# Side chains and backbone pairing in a minibinder for an MXAN-0049 immunity protein

The target was an immunity MXAN-0049 protein domain-containing protein from Sphingomonadaceae.

Target sequence: MAPLNSIKDHEPPQCYITAKSYKSLASLISLNGLLAVDERMKAIIERLEPGIHQLFPIEIRMPRGKLYPKQYHLLVVGQDIDAFSPEKSEEGSYRSYGPEYSGYYTLIDSKKEISGLAFSKTAFGRAHLWRERALNGKLTCLSDQLEAEAVKAGLRLPKHYRMMEVSP

Starting minibinder sequence: GIFAINNQADAIKGIIIPLPISIVRIPIRTYLPRPRPPRRGRRRYRVRREGNRVVFEIDEGSEDSFEDLLEDARELLQ

A model of the two together, with the target as the first chain:
């Protein structure tokens, strides 16, 4: 697919129109499954992992055309890592897709708390932000350092759950 | 240590307009090439081409990922 540089330079920003009004949004949000971050969260991510992720400006609009007054960017997480360790995870914490799709798993209930999942430190290493490949893009993982820097800066994060780190 | 976010939990419902074509060409690093499982259930969005853009209207309750949308957009531009 050829680049469209002249079109990119003049394309309008993306717009997400929320179903209801919000007075305050978190610094990392899910727009119906698409991740977006405000400027402060964007700055932390780019500092910790420069050149790895991509960020595209998006306007958040609300009912009656009201613009949410802070800039957000769609976050395309630029690394997809196979760190999930089902063998060391708690029984019943995940489901398989069956033998035809070996190495892929899913959450038991996408709207409940996530617990009991284990991740290999050898596999994710020094990564700070990735999509877990074994969970088919449904789970985004953060390092302790990324979470701690966001919290120390006073940024709101969505619900997030500590996972088990295993070795190897 | 490590924390996890479920991309679908507590999602802000709405629609995205427009989705520029340039987004669909971003390489996503893949550790191992293996076939992805087929989607479960119905596609919960409509997709159409508007010139050099792909427009997605994402229904409430969609479980499709950004990667799924990018793949559909690539197919439309073939």
């Amino acid at each position: 697919m050829a680049p469209l540089n002249s079109i990119k330079d003049h394309e309008p920003p993306q717009c997400y129109i929320t179903a209801k009004s919000y007075k305050s949004l978190a610094s990392l949000i899910s727009l119906n499954g698409l991740l977006a971050v405000d400027e402060r969260m964007k700055a932390i991510i780019e500092r910790l992992e420069p050149g790895i992720h991509q960020l595209f400006p998006i306007e958040i609009r609300m009912p009656r055309g009201k613009l949410y007054p802070k800039q957000y960017h769609l976050l395309v997480v630029g690394q997809d890592i196979d760190a999930f360790s089902p063998e060391k995870s708690e029984e019943g914490s995940y489901r398989s897709y069956g033998p035809e799709y070996s190495g892929y798993y899913t959450l038991i209930d996408s709207k409940k708390e996530i617990s009991g999942l284990a991740f290999s430190k050898t596999a994710f290493g020094r990564a700070h932000l990735w999509r877990e490949r074994a969970l088919n893009g449904k789970l985004t993982c953060l390092s302790d350092q990324l979470e701690a820097e966001a919290v120390k800066a006073g940024l709101r994060l969505p619900k997030h759950y500590r996972m088990m780190e295993v070795s190897p | 240590g490590i924390f996890a976010i479920n991309n679908q939990a507590d999602a802000i419902k709405g629609i995205i307009i427009p989705l520029p074509i340039s987004i669909v060409r971003i390489p996503i690093r893949t550790y191992l090439p293996r076939p992805r499982p087929p989607r479960r259930g119905r596609r919960r969005y409509r997709v159409r081409r508007e010139g050099n853009r792909v427009v997605f209207e994402i229904d409430e309750g969609s479980e499709d990922s950004f990667e799924d949308l990018l793949e559909d957009a690539r197919e439309l531009l073939q």

The structures and binding effects described here, however believable, were computed and not measured.

## 1. F66V

Phe66, in the binder's second helix, lay against the target's Leu34, Leu74 and Val76. Shrinking it to valine left the prediction about level with the starting design, which remained the baseline. Val66 reached only Leu34, so the ring's wider hydrophobic contact apparently contributed little.

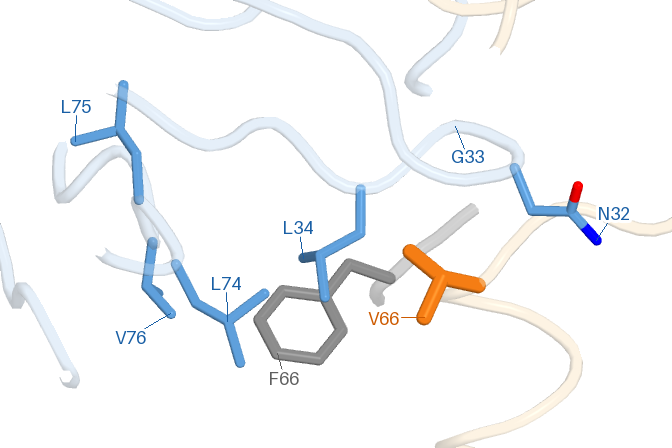
F66V near the target's Leu34, Leu74 and Val76, with the old side chain gray, the new one orange and target residues blue. Each close-up shows one of several predicted models, with close polar atoms joined by dashes; the discussion ignores those that don't recur across predictions.

## 2. P38M

Pro38, in a binder loop, rested on the target's Tyr101. The methionine variant was computed to be roughly neutral and was not kept. The binder shifted its pose, and Met38 found no lasting partner, suggesting that the proline–tyrosine contact was dispensable.

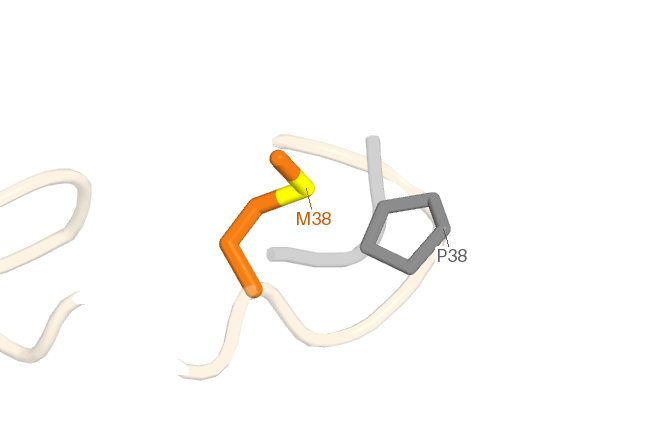
P38M, with the old binder overlaid on the new pose and no target residue near enough to draw.

## 3. N7F

The binder's loop residue Asn7 hydrogen-bonded to the target's Ser30, Gly137, Lys138 and Thr140, partly through its backbone, and also leaned on Lys138. With phenylalanine here, the variant came out behind in the prediction and was dropped. No reliable pose emerged, so its contacts could not be read. A bulky ring unable to form side-chain hydrogen bonds was probably a poor match for this polar site.

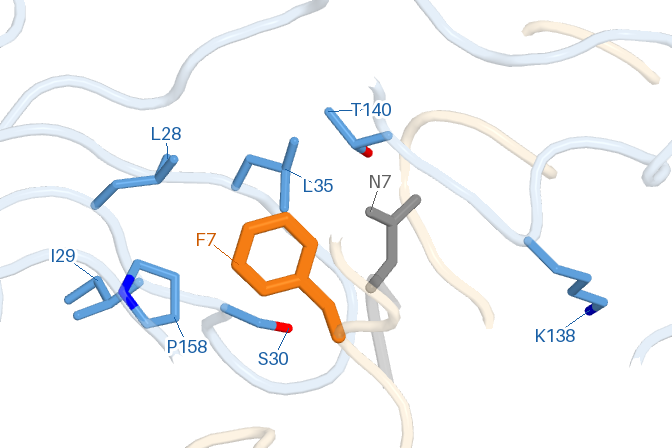
N7F beside the target's Ser30, Lys138 and Thr140.

## 4. P18K

Pro18, in the binder's second strand, only grazed the target's Pro13, Gln14 and Cys15. Mutation to lysine was computed to be strongly favorable, and this variant became the baseline.

Lys18 packed against the target's Cys15 and formed a backbone hydrogen bond with it. The binder's Ile15 and Ile23 also gained contacts with the target's Ala19 and Gln14, respectively, while several to Asn32 disappeared. Proline lacks an amide hydrogen and restricts backbone geometry, so removing it probably let the binder's strand pair more readily with the target's.

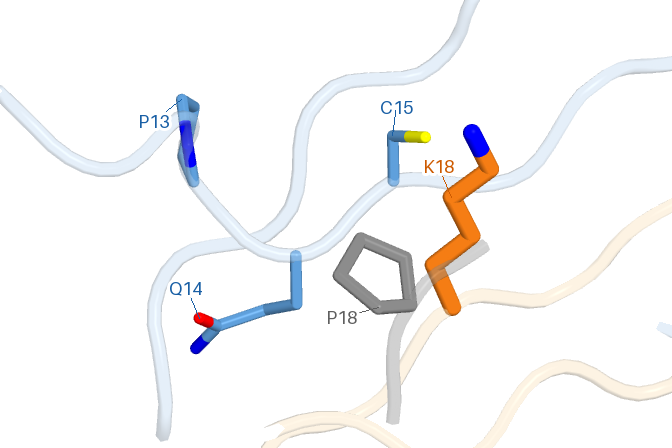
P18K alongside the target's Pro13, Gln14 and Cys15.

## 5. I16T

In the same binder strand, Ile16 packed on the target's Ile17 and shared a backbone hydrogen bond with it. The threonine variant scored far above the baseline in the prediction and replaced it, carrying Lys18 forward.

Thr16 paired with the backbone of the target's Tyr16 instead, and the binder's Lys18 now paired with Gln14, indicating a shift in strand register. The binder's Ile12 picked up packing on the target's Ile17, although it lost other contacts. Threonine retains the β-branching that suits strands but is smaller and more polar, which may have favored the new alignment.

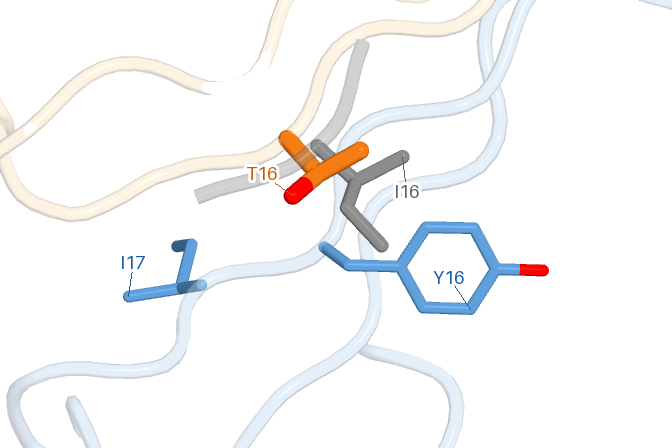
I16T next to the target's Tyr16 and Ile17.

## 6. Q8M

Gln8, in a binder loop, hydrogen-bonded to the backbone of the target's Asn32. Methionine made little computed difference, and the baseline stood. Met8 packed against Asn32 instead, so either kind of contact seemed acceptable there.

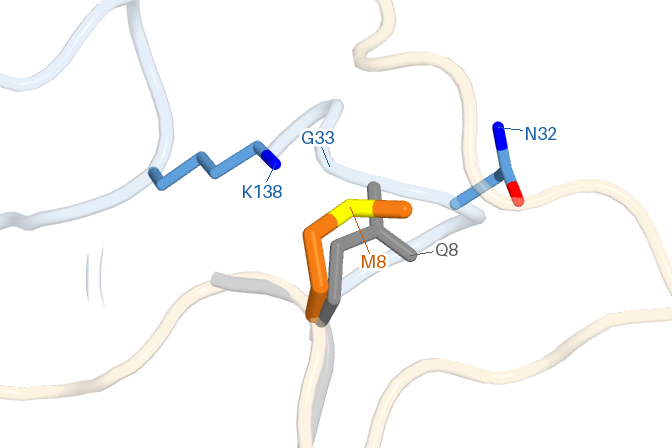
Q8M near the target's Asn32, Gly33 and Lys138.

## 7. S65D

The binder's Ser65 sat in a loop, just brushing the target's Asn32 and Gly137. Aspartate was computed to be unfavorable, so serine stayed.

Asp65 made only marginal contact with the target's Asn136. Elsewhere, the binder's Arg36 came close to the like-charged target Arg133, and the binder's Gln8 lost its hydrogen bond. Repulsion may have contributed, but Q8M had given up that same bond harmlessly, and the contacts offered no clear explanation.

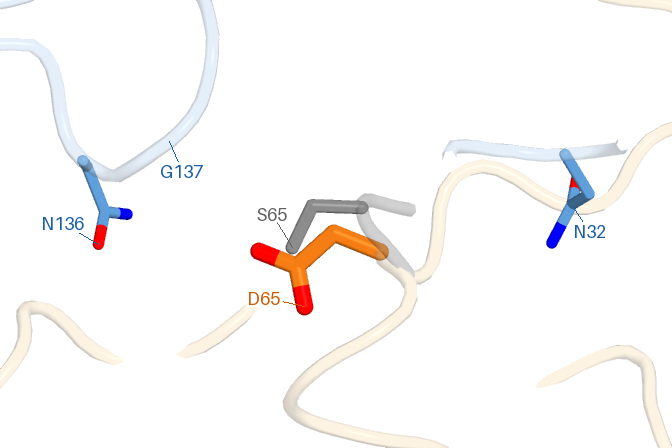
S65D with the target's Asn32, Asn136 and Gly137.

## 8. D10E

Asp10, another binder loop residue, hydrogen-bonded to the backbone of the target's Lys159. Lengthening it to glutamate produced a near tie in the prediction and was not adopted. Glu10 lay against the target's Pro158 and Lys159, and this packing, with small rearrangements elsewhere, may have offset the missing bond.

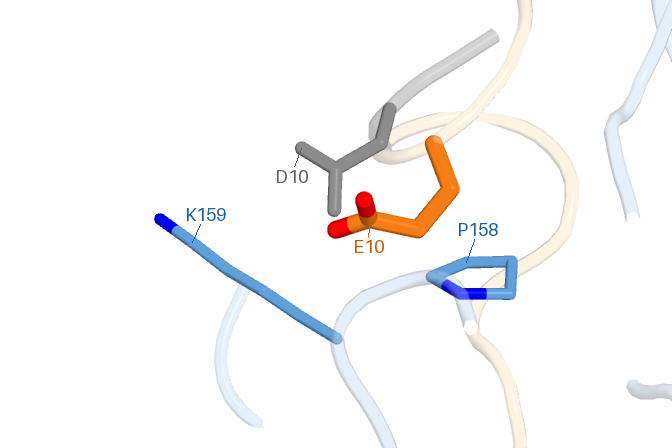
D10E beside the target's Pro158 and Lys159.

## 9. K18Q

The binder's Lys18 paired with the backbone of the target's Gln14 and packed on Tyr16. A variant with glutamine here scored below the baseline in the prediction and was set aside.

Gln18 preserved the backbone bond but lost the packing. The binder's Arg53 also exchanged its hydrogen bond to the target's Gln14 for one to the Glu11 backbone. Lysine's long hydrocarbon stem may have covered the neighboring strand better than the shorter, amide-tipped glutamine could.

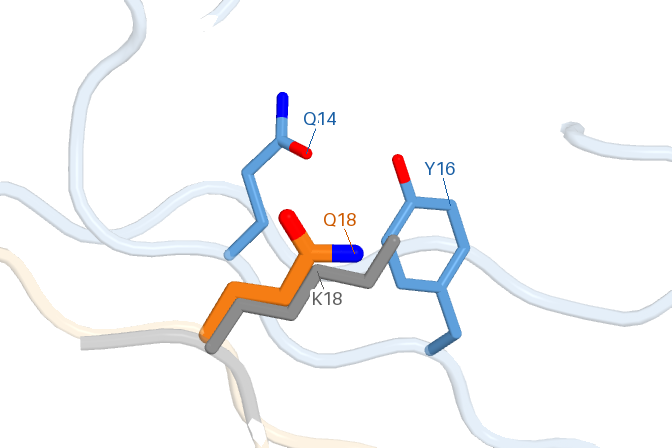
K18Q facing the target's Gln14 and Tyr16.

## 10. I12V

From a binder loop, Ile12 nestled among the target's Ile17, Tyr22, Ile29 and Leu31, with backbone hydrogen bonds to Ser30 and Asn32. Trimming it to valine hardly moved the prediction, and isoleucine was retained. Val12 kept all of these contacts except Ile29, so this hydrophobic pocket appeared to tolerate a slightly smaller occupant.

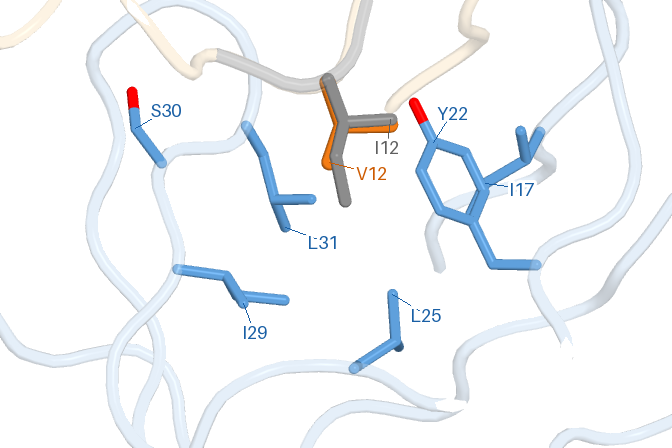
I12V among the target's Ile17, Tyr22, Ile29 and Leu31.

## 11. P27I

Pro27, in the binder's first helix, had no consistent contact with the target. The isoleucine variant came out ahead in the prediction and became the baseline, with Thr16 and Lys18 still in place.

Ile27 packed on the target's Val76. The binder's Thr30 also reached Val76 and gained a backbone hydrogen bond to the target's Arg131, although the binder's Ile17 and Arg36 each lost a contact. The gain could have come from matching two hydrophobic side chains, from removing a proline that distorted the helix, or from both.

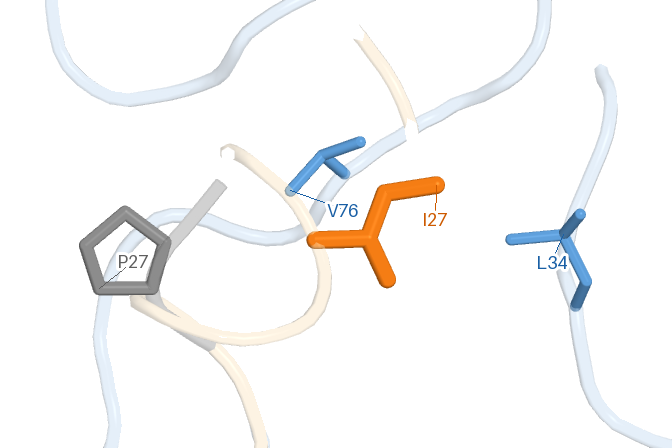
P27I near the target's Leu34 and Val76, with the old binder overlaid on the new pose.

## 12. F66T

In this baseline, the binder's Phe66 lay against the target's Gly33 and Leu34. Threonine was computed to be about equivalent and was not carried forward. Thr66 kept both contacts and added a hydrogen bond to the backbone of the target's Asn32. As with valine, the aromatic ring seemed unnecessary.

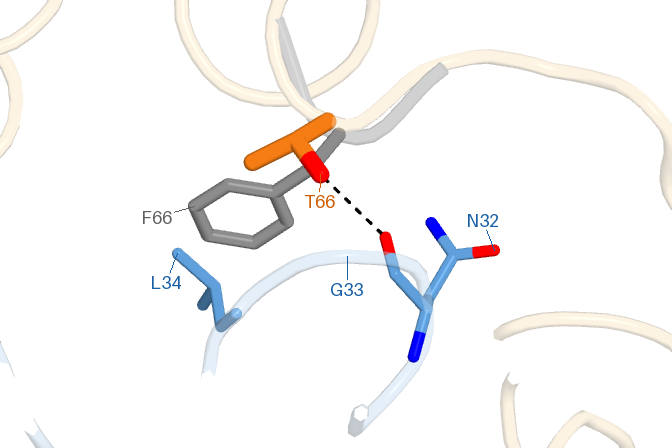
F66T beside the target's Asn32, Gly33 and Leu34.

## 13. K13R

The binder's loop residue Lys13 both packed on and hydrogen-bonded to the target's Asn32. Swapping in arginine left predicted binding essentially unchanged, so lysine remained. Arg13 kept the hydrogen bond without the packing, suggesting that either long, basic donor could serve.

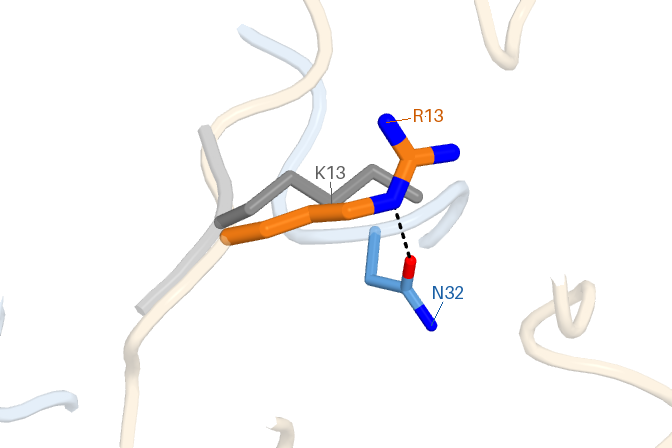
K13R next to the target's Asn32.

## 14. R34K

Arg34, in the loop after the binder's first helix, rested on the target's Tyr104 and hydrogen-bonded to the Arg133 backbone. The lysine variant scored about level in the prediction and was not kept.

Lys34 only skimmed those two residues, while the binder's Glu67 gained a salt bridge to the target's Arg131. Either the arginine's contacts mattered little or the new ion pair compensated.

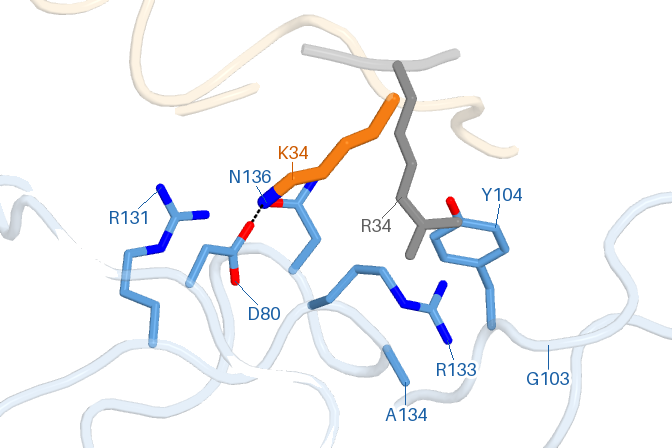
R34K near the target's Tyr104, Arg131 and Arg133.

## 15. N7E

The binder's Asn7 now made backbone hydrogen bonds to the target's Ser30 and Lys138, hydrogen-bonded to Thr140, and packed on Lys138 and Leu139. Glutamate came out neither ahead nor behind in the prediction, leaving the baseline intact.

Glu7 reproduced all these contacts. Taken with N7F, which was tested on an earlier baseline, this suggested that the site could accept extra length and charge as long as the side chain could still hydrogen-bond to Thr140.

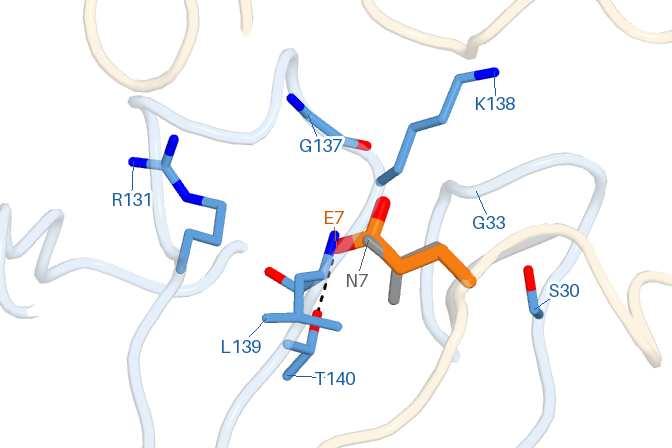
N7E with the target's Ser30, Lys138, Leu139 and Thr140.

## 16. I5V

Ile5, in the binder's first strand, paired with the backbone of the target's Thr140 and packed on Leu142 and Pro158. Valine had no appreciable computed effect and was not adopted. Val5 lost Leu142 but held the other contacts, probably enough for a residue that remained hydrophobic and suited to a strand.

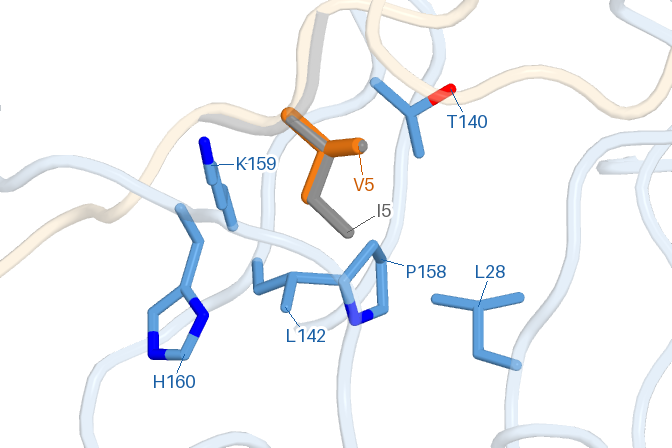
I5V near the target's Thr140, Leu142 and Pro158.

## 17. K18M

The binder's Lys18, still paired with the target's Gln14 and lying on Tyr16, was changed to methionine. The two were about even in the prediction, and lysine stayed.

Met18 kept the backbone bond and packed on Gln14 instead of Tyr16. Neither a positive charge nor contact with Tyr16 itself therefore seemed essential. What lysine and methionine shared, and glutamine lacked, was a long nonpolar stretch that lay against the target's strand.

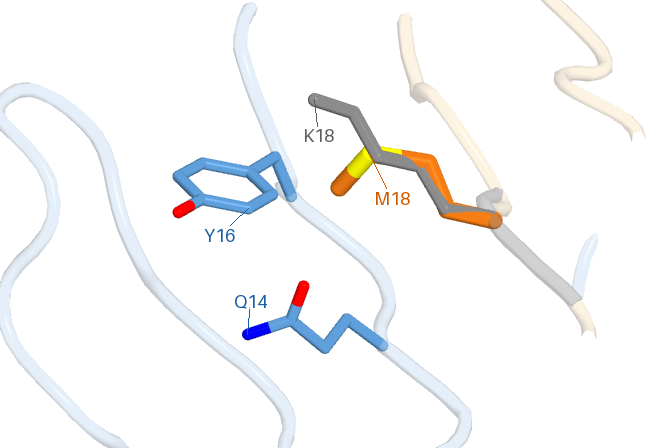
K18M facing the target's Gln14 and Tyr16.

## What this target wants from a binder

The best design combined P18K, I16T and P27I. It scored far above the starting design in the prediction, with a confidently modelled interface.

Final sequence: GIFAINNQADAIKGITIKLPISIVRIIIRTYLPRPRPPRRGRRRYRVRREGNRVVFEIDEGSEDSFEDLLEDARELLQ

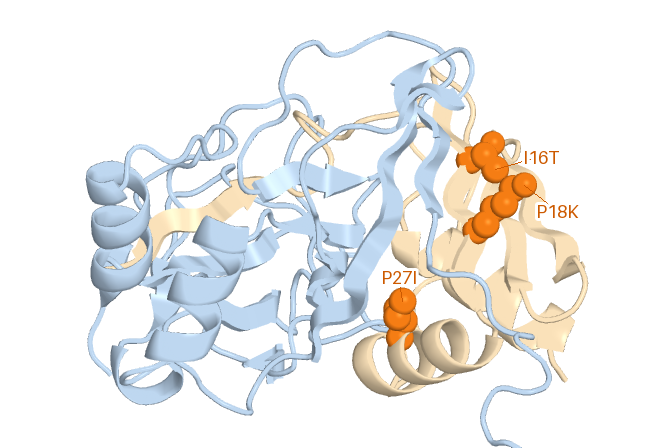
The final complex, with the target pale blue, the binder pale orange and the side chains that differ from the start as orange spheres.

The predictions favored backbone pairing in two regions. Binder residues 1–5 ran between the target's Thr140–Asp144 and Tyr161–Met163 segments, with Ile2 against Phe119, Phe124 and Trp130. Only position 5 was varied there, and it accepted isoleucine or valine.

The largest computed gains came where binder residues 14–18 paired with the target's Gln14–Ala19. Here the predictions favored threonine over isoleucine at binder position 16 and a long side chain able to pack, lysine or methionine, at 18.

Between these strands, the models supported a polar hydrogen-bonding residue at binder position 7 and a branched hydrophobic one at 12. In the binder's first helix, they favored isoleucine at 27, against the target's Val76. Binder positions 8, 10, 13, 34, 38 and 66 tolerated the substitutions tried, with no predicted gain.

The choices to avoid in the binder, according to the predictions, were proline at 18 or 27, glutamine at 18, phenylalanine at 7 and aspartate at 65.